Interviewer: The target is a PqqD family protein from Streptomyces, with this sequence: MSVRDDRHRRPQRAWTRTGDPRHWQLIVQEHPVFGDDRLSLTARGVFAQITAVPVGEVFTASTLAAGTDDDVSVVQAGLAELETHGYLEEAAR

The starting minibinder has this sequence: SNGYISNAEIEYYIREFLKAAKEKDLKRLEELLKILEKRKREAKKSLPSLSGVIVLTKAMIEFLRAQ

The predicted pose of the binder on its target:
Amino acid sequence: MSVRDDRHRRPQRAWTRTGDPRHWQLIVQEHPVFGDDRLSLTARGVFAQITAVPVGEVFTASTLAAGTDDDVSVVQAGLAELETHGYLEEAAR
Amino acid sequence: SNGYISNAEIEYYIREFLKAAKEKDLKRLEELLKILEKRKREAKKSLPSLSGVIVLTKAMIEFLRAQ
Repeated sequence: MSVRDDRHRRPQRAWTRTGDPRHWQLIVQEHPVFGDDRLSLTARGVFAQITAVPVGEVFTASTLAAGTDDDVSVVQAGLAELETHGYLEEAAR
Repeated sequence: SNGYISNAEIEYYIREFLKAAKEKDLKRLEELLKILEKRKREAKKSLPSLSGVIVLTKAMIEFLRAQ
């Protein structure tokens, strides 16, 4: 956690869903990921993967990539898009 | 051999998912899932878009089965 010299191995950024229930009612809102044309197909794919994470659970690019056999760097790019457009917020430490 | 998948192919799967989901066609969603999982095994590379369509298809199947 607070480590003296761990910059190149800094703990990965951690994320949670934003608190807006309209973003995360997976089935009730019918495909909210496809209503946002600002998102690439990669980001839409990562969005869909996040819907499988238990509500309230913190996730990282590494935990998502492990669950779907995807490259961490590609997942991270999708996460960055989602954060930029208001779907994610950083988890408190 | 078929390790590459184009954006056009991904968009086709998304369109097929949306059509089957809108029609509440459980059988077609189940068939689509088999196609998607086979395609993911063939692709050999990281494709979060394909993984995402698989997750959506599974979620819709569960939702429809619960109704």

All structures and effects on binding discussed here are computed rather than measured.

What happens with L47S, in a loop of the binder?

Designer: Predicted affinity is essentially unchanged, so the starting sequence remains the working design. The substitution trades a hydrophobic side chain for a small polar one, but neither version can be placed reliably on the target, so there are no contacts to compare.

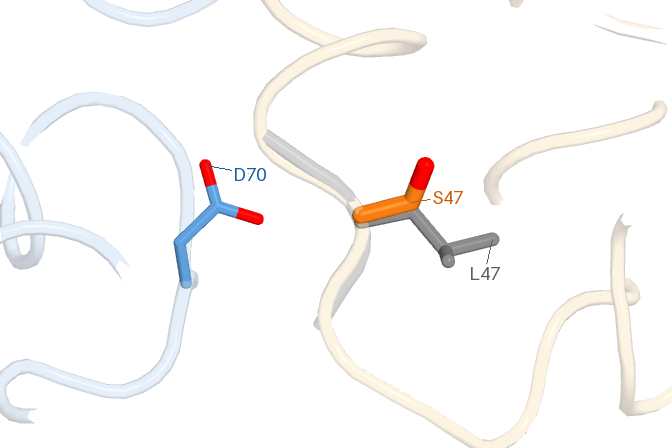
Binder substitution L47S with target D70, showing the old side chain in gray, the new one in orange and the target residue in blue. Here and below, any dashes link polar atoms that lie close in one sampled model; the description keeps to bonds found in a majority of the models.

Interviewer: What about G52A, in the binder's third helix?

Designer: It is predicted to diminish binding, and G52 stays. Alanine usually suits a helix better than glycine, so helix preference alone would suggest the opposite result. The added methyl group may need space that isn't available, though without a dependable model of either complex that is only a guess.

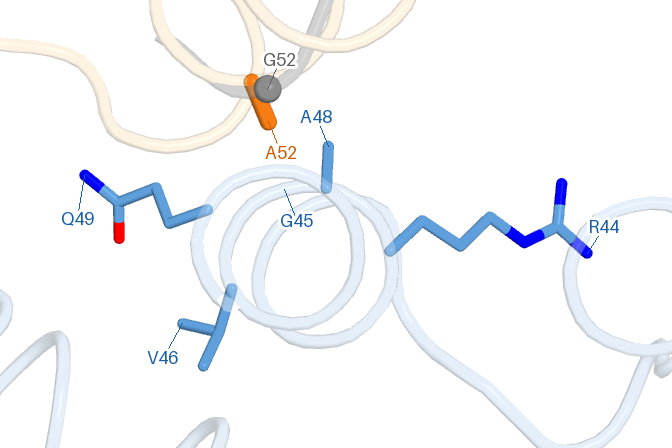
Binder substitution G52A with target R44, G45, V46, A48 and Q49.

Interviewer: How does P48H fare, at the start of that helix?

Designer: Predicted affinity is lower, so the working design keeps its proline. Histidine replaces a compact ring that restrains the backbone with a larger, more polar side chain. Either difference could matter, but the binding arrangement is uncertain both before and after.

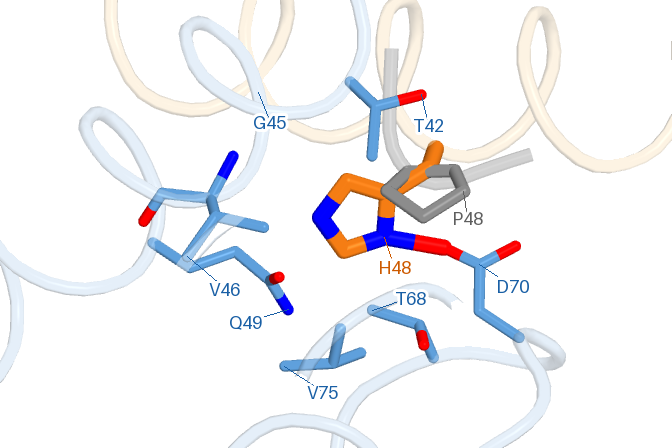
Binder substitution P48H with target T42, Q49, D70 and V75 among the residues shown.

Interviewer: And S51A, a turn further along?

Designer: That is expected to hurt, and it is not carried forward. Alanine lacks serine's hydroxyl, so the side chain can no longer form hydrogen bonds. That could be the cost, although neither model is certain enough to identify a partner on the target.

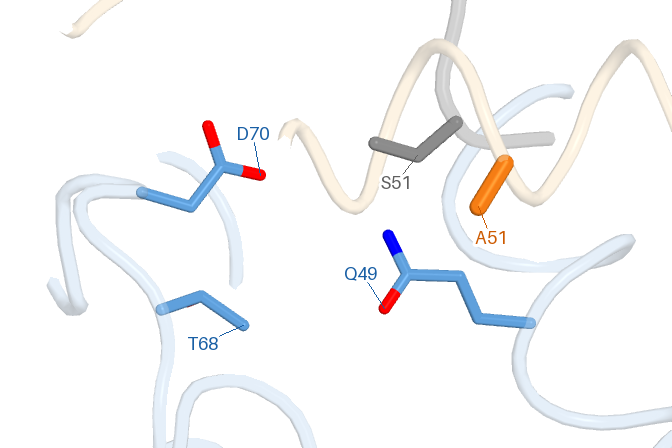
Binder substitution S51A with target Q49, T68 and D70.

Interviewer: Back at binder position 52, what does G52Q do?

Designer: Predicted affinity decreases, and the glycine is retained. Again there are no trustworthy contacts to explain it. Since both a small nonpolar side chain and a longer polar one fall behind glycine, I would infer that this position does best with minimal bulk.

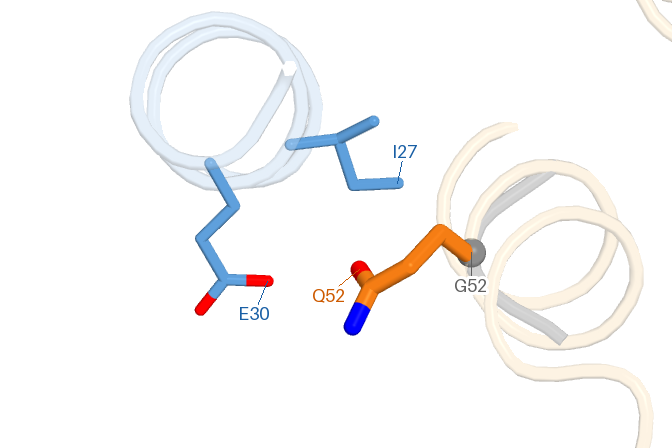
Binder substitution G52Q with target I27 and E30, the earlier binder superimposed on the mutant's pose.

Interviewer: What is the result for L18F, in the binder's first helix?

Designer: It is predicted to boost binding greatly, and this mutant becomes the working design. Where the leucine version has no well-defined placement, the binder now settles onto the target, with F18 resting against target E30 and F34. Phenylalanine keeps the position hydrophobic while offering a broader, flatter surface. Its ring plausibly fits the target's F34 ring and the nonpolar stem of E30 better than a branched leucine does.

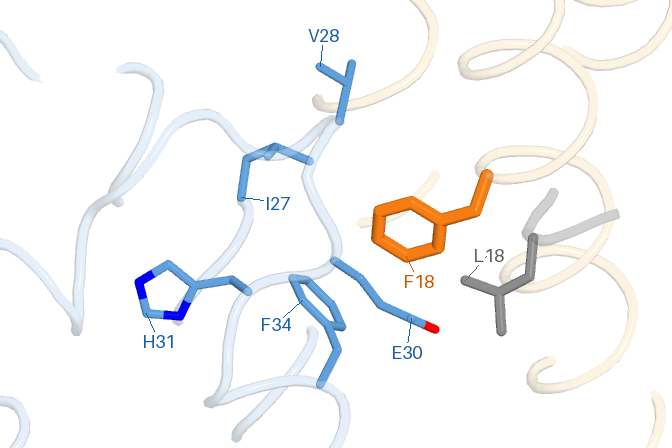
Binder substitution L18F with target I27, V28, E30, H31 and F34.

Interviewer: On that background, how does S49H do in the third helix?

Designer: Predicted affinity is far lower, so S49 stays. In the working design, this serine sits against L41, on a helix of the target. With histidine there, the binder no longer has a convincing position. The imidazole ring may be too large for a spot where the two proteins come close together.

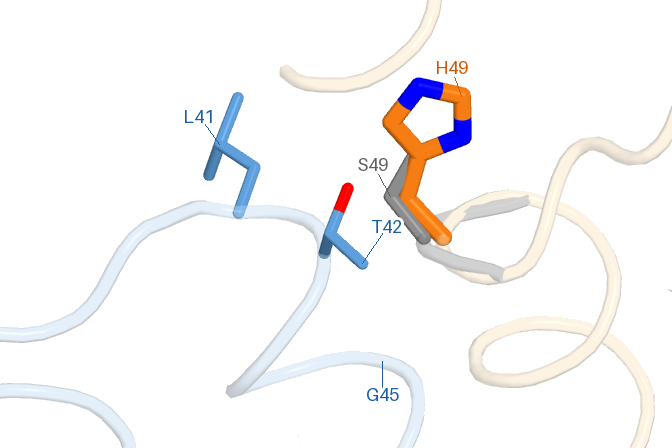
Binder substitution S49H with target L41, T42 and G45.

Interviewer: What about its neighbor, with P48S?

Designer: This is expected to hurt badly, and it is set aside. Binder P48 nestles among target T42, D70 and V74, while its backbone forms a hydrogen bond with target Q49. The serine mutant cannot be placed with any confidence. Serine is small, so crowding is an unlikely cause. More probably, proline supplies both a nonpolar surface and a rigid start to the helix, which neither serine nor histidine reproduces.

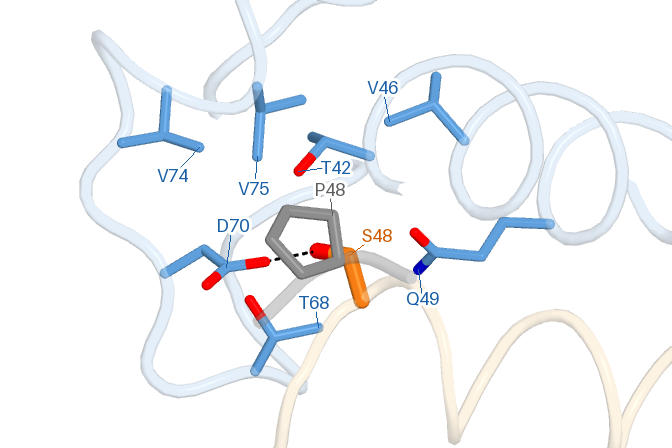
Binder substitution P48S with target T42, Q49, D70, V74 and surrounding residues.

Interviewer: How does S49L compare with the working design?

Designer: It is predicted to diminish binding sharply, so the serine remains. A leucine might seem a natural partner for target L41, which S49 touches, yet the modelled complex becomes unreliable. Leucine and histidine differ in chemistry but are both much larger than serine, which points toward a limit on size.

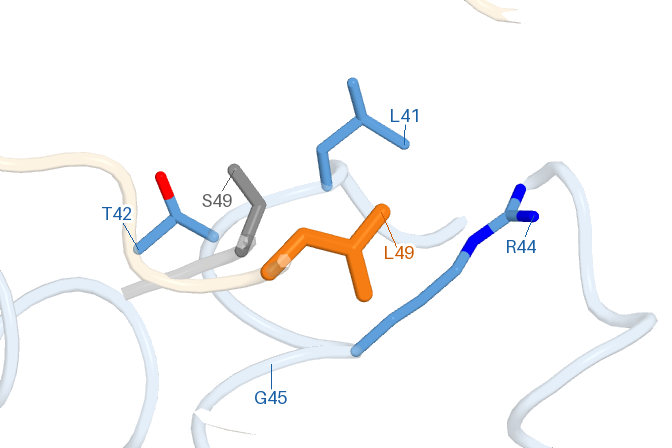
Binder substitution S49L with target L41, T42, R44 and G45.

Interviewer: And S49V?

Designer: Predicted affinity decreases, though less severely than with histidine or leucine. Valine still touches target L41, as serine does, but binder E11 in the first helix loses its own contact with L41. A modest increase in bulk may be enough to shift how the binder sits around that residue. The working design keeps S49.

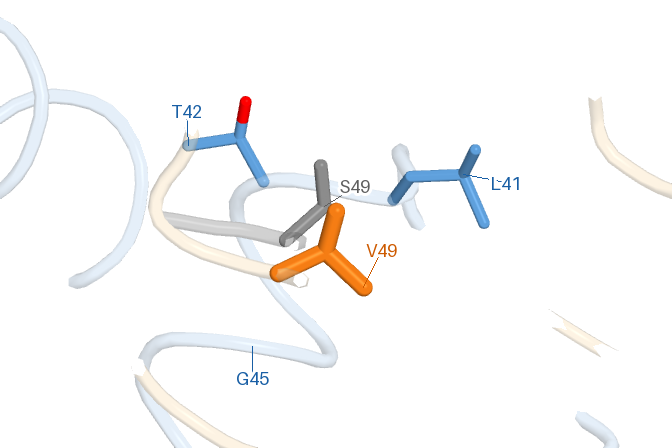
Binder substitution S49V with target L41, T42 and G45.

Interviewer: What happens with S46K, in the loop before the binder's third helix?

Designer: Predicted affinity is higher, making L18F+S46K the working design. The serine lies against D70 and D71 in an acidic target loop, with hydrogen bonds to D70 and to the backbone of D71. Lysine instead lies along target D69 and D70 and forms a salt bridge with D69. The serine's hydrogen bonds disappear, as does one between the backbone of binder L47 and target D70. A long, positively charged side chain apparently suits this run of aspartates well enough to outweigh those losses.

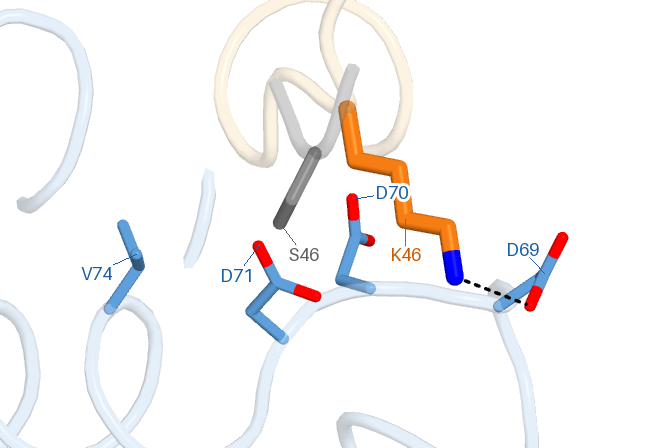
Binder substitution S46K with target D69, D70, D71 and V74.

Interviewer: What does a lysine do two residues along, in P48K?

Designer: Predicted affinity decreases steeply, and proline is kept. In place of proline's fit against target T42, D70 and V74 and its backbone hydrogen bond to Q49, there is no clear binding arrangement. Being near the acidic loop is evidently not enough to favor a positive charge. At this position, shape and rigidity probably matter more.

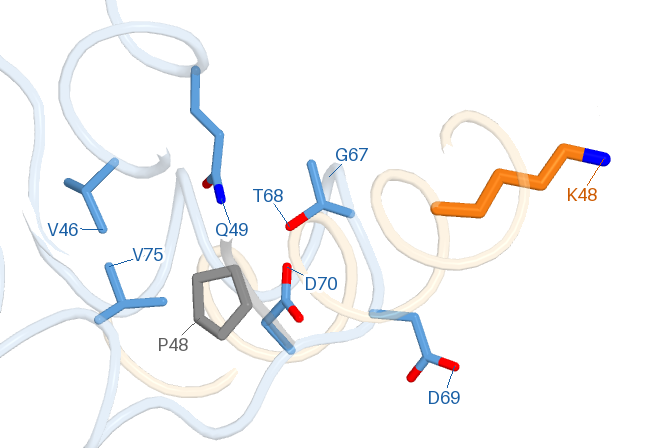
Binder substitution P48K, superimposed on the earlier design's pose, with target Q49, T68, D69, D70 and nearby residues.

Interviewer: Further along the third helix, how does V55Y fare?

Designer: It is expected to hurt a great deal, so V55 stays. The valine rests against target Q49, whereas the tyrosine mutant has no dependable placement. A long aromatic side chain may not fit where the short branched one does, though a single substitution cannot separate the effect of size from that of the added hydroxyl.

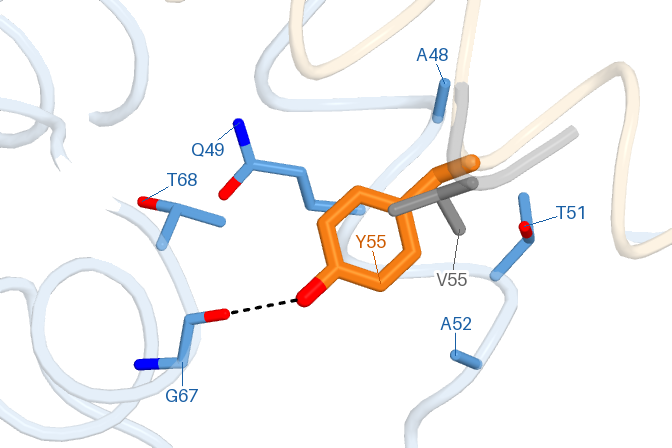
Binder substitution V55Y with target A48, Q49, T51, A52, G67 and T68.

Interviewer: And I14F, in the first helix?

Designer: Predicted affinity increases, and the working design becomes I14F+L18F+S46K. Isoleucine only grazes target L41, while phenylalanine makes contact with F34, L41 and R44. The larger ring seems to fill space that isoleucine leaves open, meeting two hydrophobic side chains and an arginine, whose long side chain can lie along an aromatic face. Binder P48 also gains a contact with target V75, so a small adjustment across the interface may contribute.

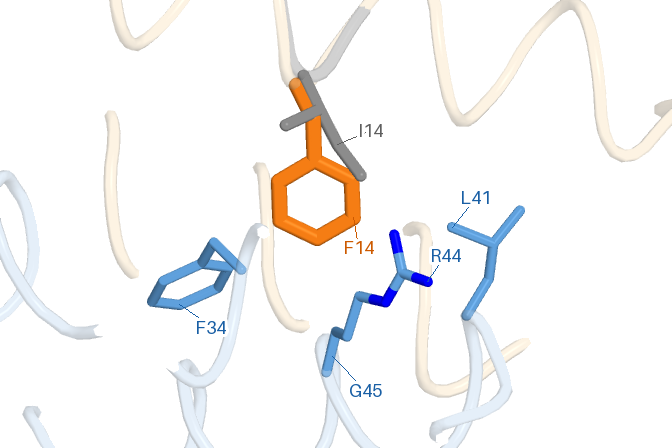
Binder substitution I14F with target F34, L41, R44 and G45.

Interviewer: What does the same side chain do in P48F?

Designer: It is predicted to diminish binding greatly, and the working design is unchanged. Proline now touches target T42, D70, V74 and V75 and retains its backbone hydrogen bond to Q49. With phenylalanine, the model no longer settles on a credible complex. Hydrophobicity alone seems insufficient, and the large ring may overfill the site while giving up proline's backbone restraint.

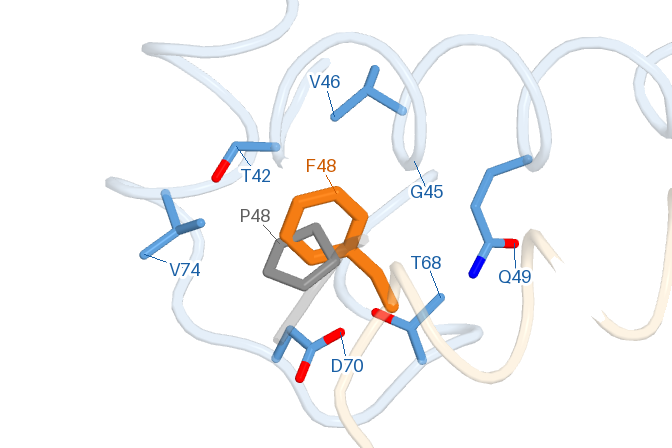
Binder substitution P48F with target T42, Q49, D70 and V74 among the residues shown.

Interviewer: How about F18Y, in the first helix?

Designer: Predicted affinity is much lower, so F18 is retained. In the current working design F18 lies against target F34, and tyrosine does the same, so the contacts don't explain the drop. One possibility is that the added hydroxyl is partly shielded from water without finding a good hydrogen-bond partner.

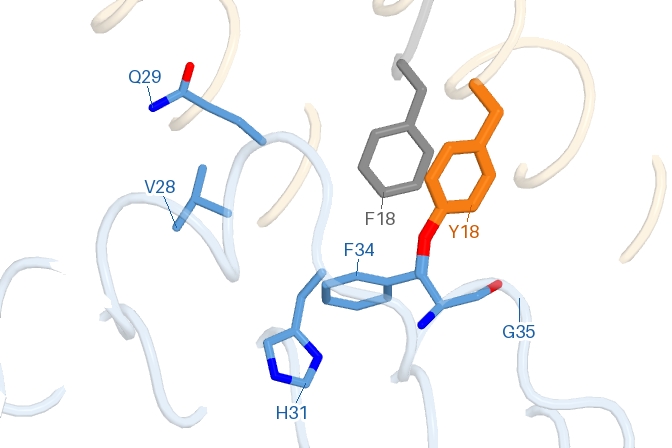
Binder substitution F18Y with target V28, Q29, H31, F34 and G35.

Interviewer: What is the outcome for P48L?

Designer: That is expected to hurt severely, and P48 stays. The proline's packing against target T42, D70, V74 and V75, along with its backbone bond to Q49, gives way to an uncertain placement. Small polar, charged, aromatic and aliphatic replacements all fall short here, which suggests that the site depends on proline's particular geometry.

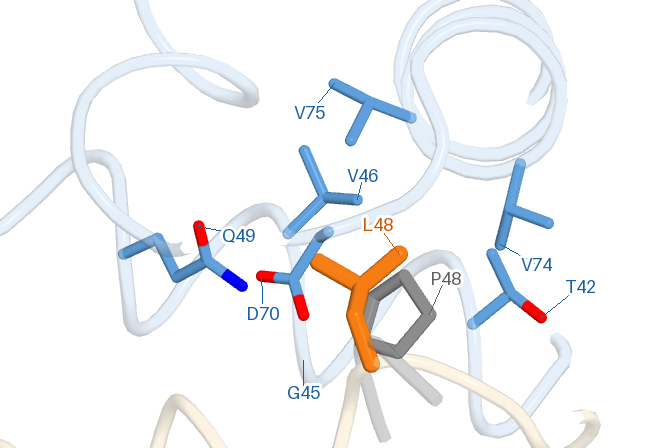
Binder substitution P48L with target T42, Q49, D70, V74, V75 and their neighbors.

Interviewer: Which design comes out best overall?

Designer: It is I14F+L18F+S46K, which has a confidently modelled interface and far higher predicted affinity than the starting design. Its sequence is: SNGYISNAEIEYYFREFFKAAKEKDLKRLEELLKILEKRKREAKKKLPSLSGVIVLTKAMIEFLRAQ

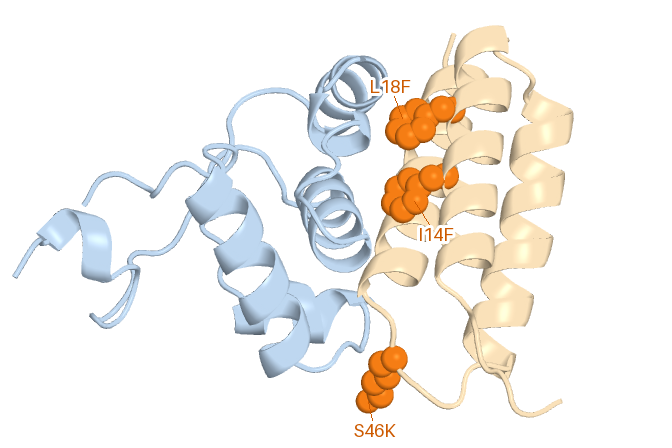
The whole final complex, with the target in pale blue, the binder in pale orange and the substituted binder side chains F14, F18 and K46 as orange spheres.

Interviewer: What does this target want from a binder?

Designer: The predictions favor hydrophobic coverage of target F34 and L41. Phenylalanines at binder positions 14 and 18 both meet F34, with position 18 giving the larger predicted gain. Binder N7, I10, E11, F14 and S49 gather around target L41, and binder L56 touches target F34 and A48.

Around the target's acidic loop, they favor a positive charge and polar partners. Binder K46 pairs with target D69, and binder S51 touches T68 and forms a hydrogen bond with D70, which may be why alanine does worse there. Binder K40, in the second helix, forms a hydrogen bond with the backbone of target T68, although no mutant tests its importance.

Along the binder's third helix, they favor compact residues: proline at 48, serine at 49, glycine at 52 and valine at 55. The changes to avoid, on these predictions, are replacing P48, adding bulk at 49, 52 or 55, removing the hydroxyl at 51, and adding one to the ring at 18.